# Mutating a minibinder along a strand of a BP74 domain protein

An exposed β-strand poses a double chemical problem: its backbone offers hydrogen bonds in a fixed geometry, while its side chains mix nonpolar surface with charge. The site on this target, a bacterial BP74 N-terminal domain-containing protein, is such a strand with its neighboring loops.

Target: MYFKFDCPPDPQTFIIQLSDPGSIDEARAMLAGLQPARHIMGQIIKQPAAYNPPWSYHLEPSTIQFFSAAIEVCDANIAAVEEHLDEACGAFLPGCTWCPWRSRLIEEVRHPVEETVRLYLPLISR

Starting 75-residue binder: SNILTLVVRQNPHGTPRVRIEVRGRTYTLSRRQSEELMERLRRAGIPFERMREANLAEQILMSEIILDYLEYIQQ

Computed backbone of the complex, before any changes:
């Protein structure tokens, strides 16, 4: 299952994959307002995922969890991680742990891959 | 020629991106223009997910909506 988060006030969005049934139920409960919204954390993989354009990185699905308490050494917004990705998993985001403090789930994504439709439509004379 | 070429890219992170080729011209719509055209098509019963399966009458309606929109943005 795929979910989208943002980090207000930044306009960028990010897509995560959840495969653990407990995490999927938790994400859906937060989106439905049945649980308090919590923040996203997980481990960065420095490779793009097909479901997460345009970013050059994604979160390892098995490491994704939700948190409420502040964690001081893993906060960065989506664009900052992209800009400093070469430095990640060292002094920046040690241990590859990323925990954007302003992150919140905003929707469940049914079609996480970009699709292209090309049509050749009849032109009625005008 | 009697063909309008429509290309729509639907991106999960952003708005759709629309490109149109008609009467020897190419129109690459802005993100806002792409959203506006897609909404006109959706209101006419032809949302993105149905476009590949549009019948002939729906394809003609799409051409009309697209040409009207191109005229609108050129004012």
């Amino acid at each position: 299952m795929y979910f989208k988060f943002d980090c207000p006030p930044d306009p960028q969005t990010f897509i995560i994959q959840l495969s653990d049934p407990g995490s999927i139920d938790e994400a859906r409960a937060m989106l439905a307002g049945l649980q308090p919204a919590r923040h996203i954390m997980g481990q960065i993989i420095k490779q793009p995922a097909a479901y997460n354009p345009p970013w050059s990185y994604h979160l390892e699905p098995s490491t994704i969890q939700f948190f409420s308490a502040a964690i001081e050494v893993c906060d960065a917004n989506i664009a900052a991680v992209e800009e400093h990705l070469d430095e990640a998993c060292g002094a920046f985001l040690p241990g590859c742990t990323w925990c954007p403090w302003r992150s919140r789930l905003i929707e469940e994504v049914r079609h996480p891959v970009e699709e292209t439709v090309r049509l050749y439509l009849p032109l009625i004379s005008r | 020629s009697n063909i309008l070429t429509l290309v729509v890219r639907q991106n999960p992170h952003g708005t759709p991106r629309v490109r149109i080729e008609v009467r020897g011209r190419t129109y690459t719509l802005s993100r806002r223009q792409s959203e506006e055209l897609m909404e006109r098509l959706r209101r006419a019963g032809i949302p993105f997910e149905r476009m590949r399966e549009a019948n002939l009458a729906e394809q003609i309606l799409m051409s009309e909506i697209i040409l009207d929109y191109l005229e609108y943005i050129q004012q």

Initially, binder residues 2, 4, 6, 8 and 10 pair through their backbones with target L123, L121, L119, V117 and E115, respectively. Structures and outcomes alike are computed, with a model's assessment of the interface, not an experiment, deciding each comparison. Each design is made from the current lead, at first the starting binder.

## M51P and R52L

This design scores below the starting binder. Binder R52 had hydrogen-bonded to the target T116 backbone and rested against V117, while binder M51 made only glancing contact. Leucine cannot make that side-chain bond and proline may strain the loop, but the variant's placement is too uncertain to confirm either.

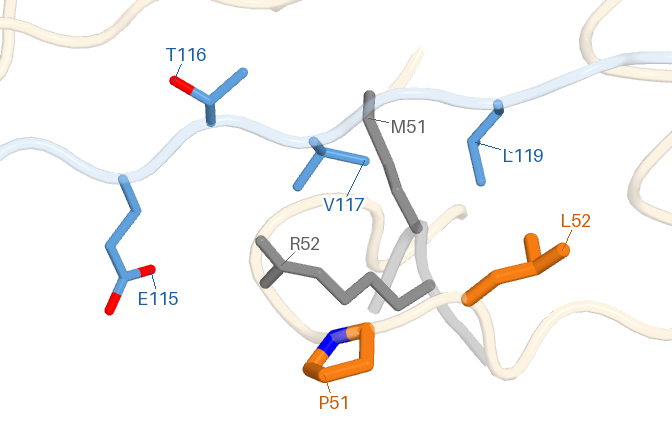
M51P and R52L are overlaid on the earlier pose, with old side chains gray, new ones orange, and target E115, T116, V117 and L119 blue. Only one of the repeated predictions is pictured each time, with dashes for its possible hydrogen bonds; the text goes by what most predictions agree on, which may be fewer bonds.

## Q10K and S63R

The pair is computed to be unfavorable. Binder Q10 had paired with target E115, and binder S63 had hydrogen-bonded to the backbone of target P122. Arginine may be too long to replace serine there, although no reliable complex is predicted.

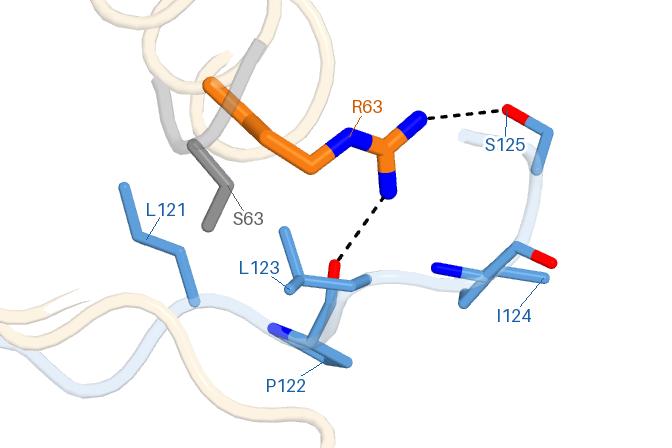
S63R is shown with target residues L121 through S125.

## D68L and E71R

These mutations leave the result about unchanged and are not kept. Both original binder residues form salt bridges with target R126, and neither replacement holds a target contact. Those bridges therefore appear dispensable.

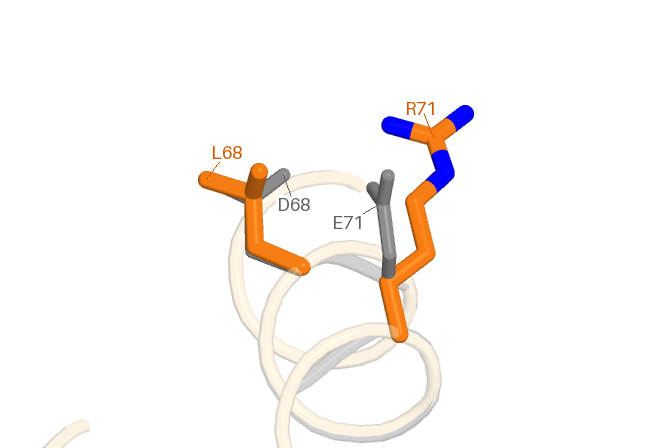
D68L and E71R are shown on the new pose, with no target residue close enough to draw.

## L4V

L4V scores about level with the current lead, which stays. Valine preserves backbone pairing with target L121 but shifts its packing from L121 to L123, which binder V22 stops touching. Either aliphatic side chain seems acceptable.

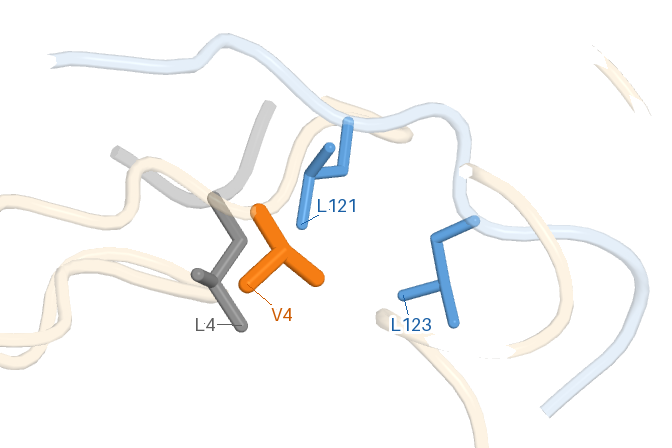
L4V is shown with target L121 and L123.

## Q10R and H13Q

This design outperforms the current lead in silico and replaces it. Binder R10 retains backbone pairing with target E115, whose negative charge may suit arginine. In the binder loop, H13 had contacted target T13, F14, I15, N52 and P53, whereas Q13 touches only P53. These contacts do not explain the gain.

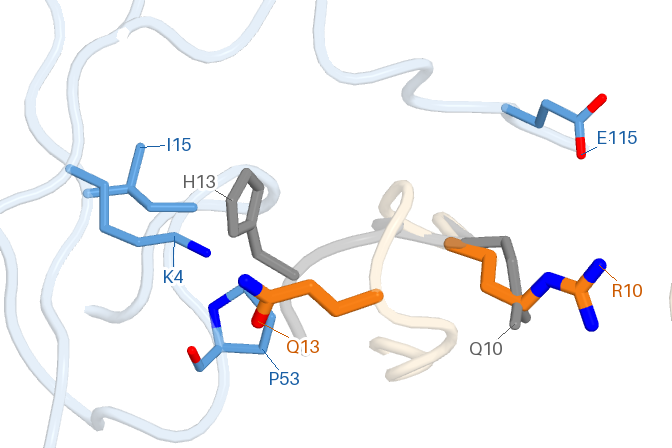
H13Q and Q10R appear with target K4, I15, P53 and E115.

## L6N and R52F

The combination scores far below the current lead, and its binding geometry is unresolved. Asparagine puts a polar group where binder L6 met target L121, while phenylalanine cannot reproduce the bond from binder R52 to target T116. Either loss could be responsible.

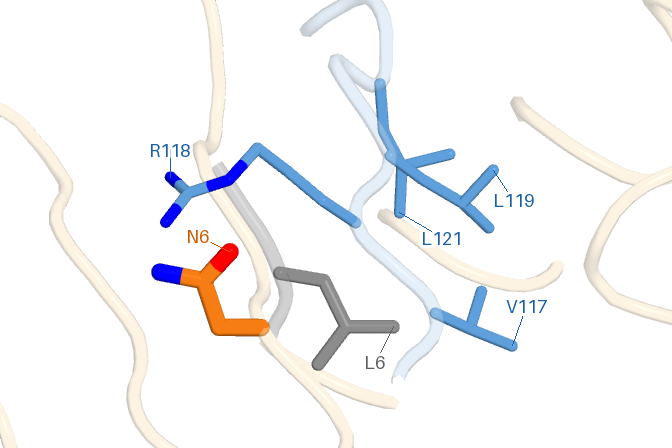
L6N is overlaid on the earlier pose beside target V117, R118, L119 and L121.

## V7I and Q13H

Together these mutations are computed to be unfavorable. Binder I7 lies against target R118 as valine did, and H13 adds hydrogen bonds to target K4, T13 and P53. Binder L67 and D68 meanwhile lose target R126. A better-connected loop evidently does not guarantee a better design.

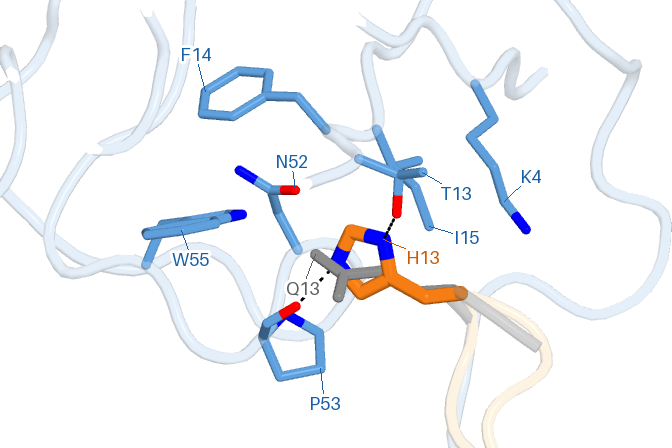
Q13H is shown among target K4, T13, F14, I15, N52, P53 and W55.

## N2F and N11L

This pair underperforms in silico. Binder F2 keeps the backbone bond to target L123. Binder position 11 moves from target P53 to E114, which also gains a salt bridge from binder R9. Placing leucine beside a carboxylate may cost more than that bridge returns.

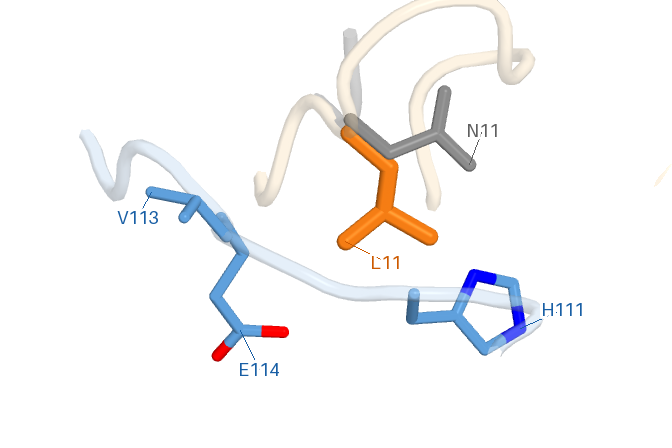
N11L appears with target H111, V113 and E114.

## L6V and N11L

The design scores below the current lead. Binder V6 retains its pairing and its contact with target L121, and adds packing against L119. Binder L11 again trades target P53 for E114, making N11L the common suspect, though it is not tested alone.

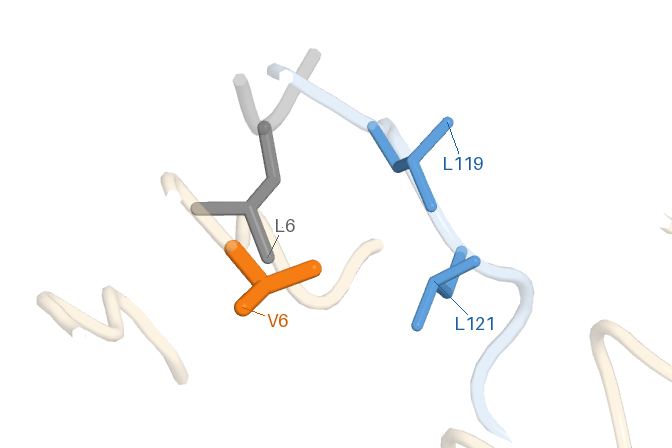
L6V is shown with target L119 and L121.

## V8S

V8S alone is computed to be strongly unfavorable. Binder V8 had paired with target V117, and the variant cannot be placed with confidence. Serine is more polar and a weaker strand former than valine, so it may destabilize the pairing strand.

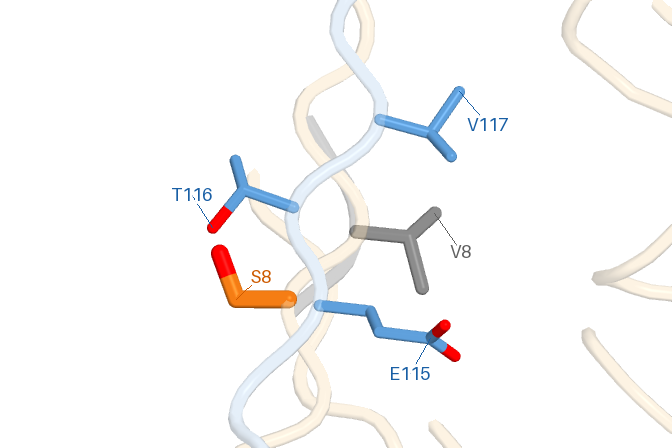
V8S is overlaid on the earlier pose beside target E115, T116 and V117.

## I3K and F48V

In silico, this design underperforms the current lead. Binder K3 only grazes target Y120, against which isoleucine had packed, and binder V48 loses phenylalanine's contacts with target E115 and V117. Binder M62 also leaves target L119. Lost packing probably outweighs a new salt bridge between binder R52 and target E115.

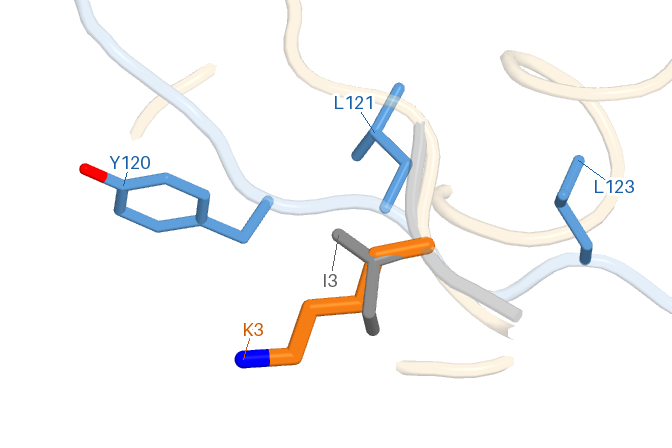
I3K appears with target Y120, L121 and L123.

## L6Y

Tyrosine at binder position 6 scores below leucine. The backbone bond to target L119 survives, but packing against L121 disappears. The large, polar-tipped ring likely fits this aliphatic surface less well.

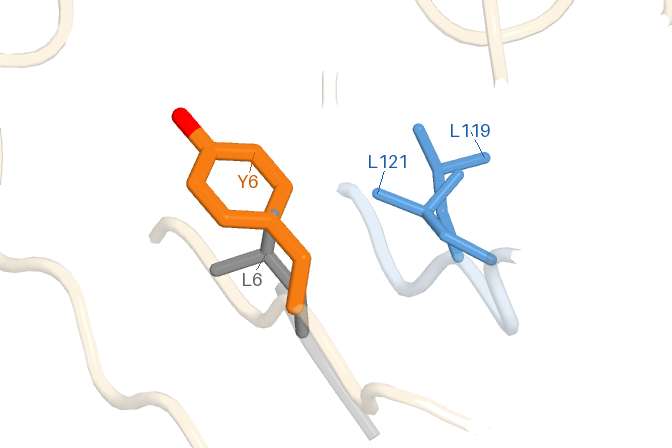
L6Y is shown beside target L119 and L121.

## M62F

This mutation in the binder's second helix is computed to be unfavorable. Phenylalanine touches target L119 and L121 just as methionine does, so the contacts offer no clear cause. Methionine's flexibility may allow a better fit.

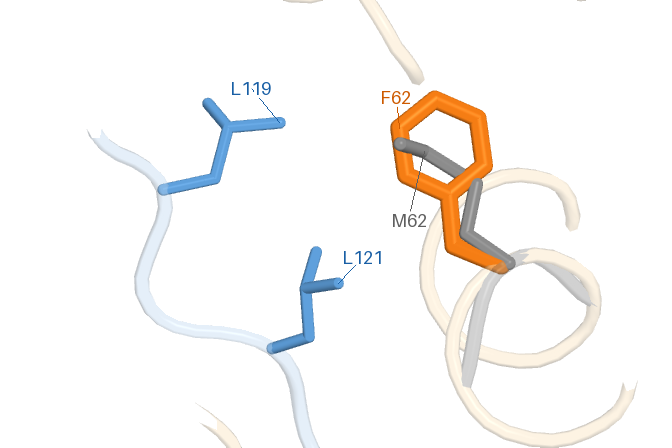
M62F appears with target L119 and L121.

## V7T and L41F

This design scores above the current lead and is carried forward. Binder T7 only brushes target R118, where valine had packed, and binder F41, like leucine before it, has no stable target contact. Elsewhere, binder R19 loses its proximity to the like-charged R118, and binder Q13 gains a backbone bond to target K4. The benefit may be indirect and cannot be assigned to either mutation.

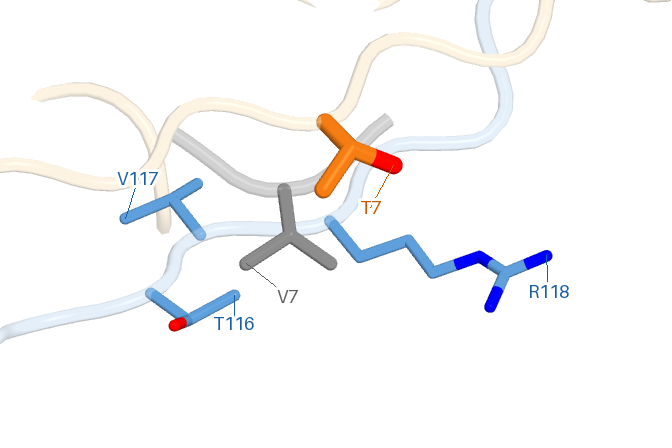
V7T is shown with target T116, V117 and R118.

## T5Y and R10Y

The two tyrosines underperform by a wide margin in silico. Binder Y5 keeps target Y120 but loses R118. Binder Y10 retains backbone pairing and touches target H111, but forfeits the salt bridge that R10 now makes with target E115. That loss and reduced contact by binder residues 11–13 plausibly contribute.

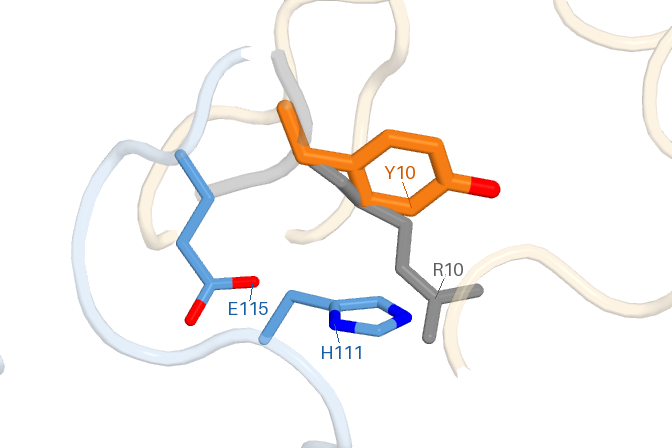
R10Y appears with target H111 and E115.

## P16V

P16V is computed to be favorable and joins the current lead. Neither residue maintains contact with the target. Position 16 lies in the binder's second strand, where valine supplies the backbone NH that proline lacks and may stabilize the sheet.

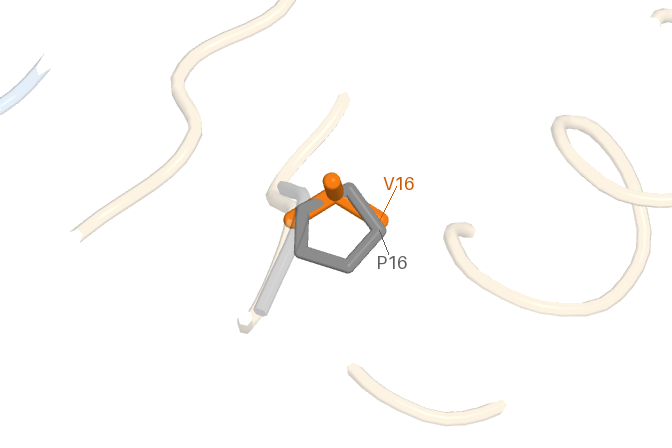
P16V is shown with no target residue near enough to draw.

## I3F and I60V

The pair is computed to be roughly neutral and is not retained. Binder F3 still meets target Y120, and binder V60 keeps target I124 while adding P122. These nonpolar exchanges appear to preserve the necessary packing.

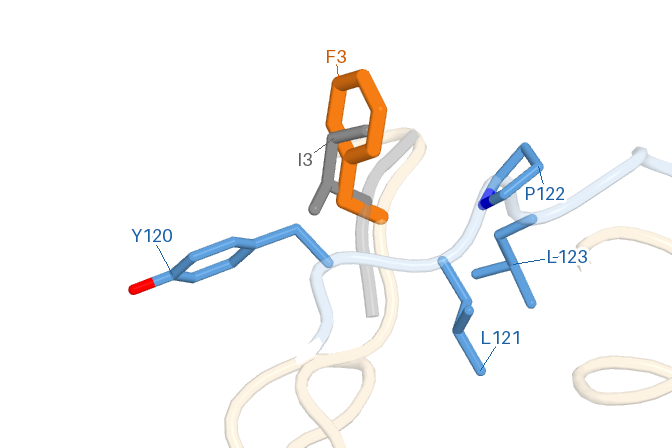
I3F is shown with target Y120, L121, P122 and L123.

## T7D and Q13H

This design scores far below the current lead. Binder D7 turns a marginal contact with target R118 into a salt bridge. Binder H13 adds target F14 but loses glutamine's bond to the target T13 backbone, and binder N11 leaves target P53. These changes do not readily explain so large a drop; aspartate's low strand propensity may contribute.

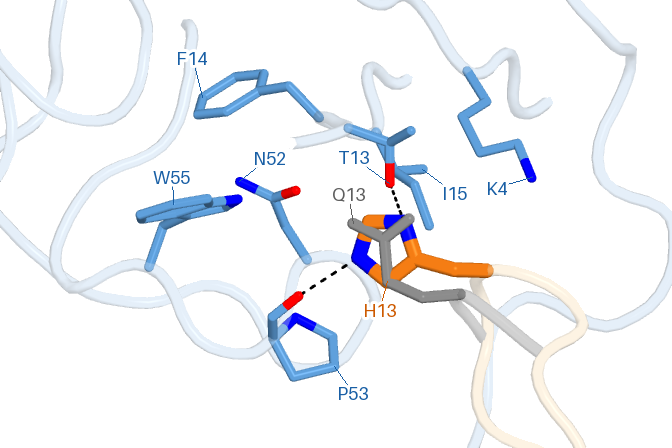
Q13H appears among target K4, T13, F14, I15, N52, P53 and W55.

## V7T, Q10R, H13Q, P16V and L41F together

The best design carries these mutations and scores far above the start, with a confidently predicted interface.

Final binder: SNILTLTVRRNPQGTVRVRIEVRGRTYTLSRRQSEELMERFRRAGIPFERMREANLAEQILMSEIILDYLEYIQQ

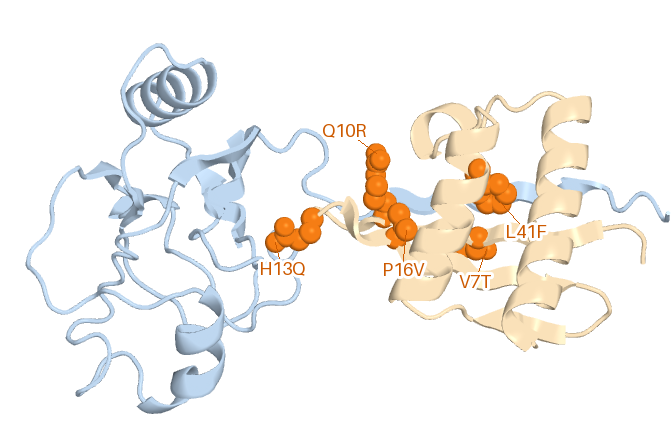
The final complex shows the target in pale blue and the binder in pale orange, with mutated side chains as orange spheres.

The predictions favor a binder whose residues 2–10 pair with target E115–L123, with aliphatic side chains at 4 and 6, valine at 8 and a nonpolar residue at 3 against target Y120. The preferred combination also places R10 by target E115, N11 against target P53 and Q13 by target T13 and I15. Binder F48 and R52 cover target V117, flexible M62 meets target L119, and small S63 bonds to target P122. Within the binder, valine is favored at 16, as is T7 together with F41.

The predictions disfavor serine at 8 and aromatic rings at 6 or 62. Paired mutations also argue, less directly, against lysine at 3, aspartate at 7, leucine at 11, histidine at 13 and replacing R52. Overall, preserving the strand and its close nonpolar packing appears to matter more than adding salt bridges.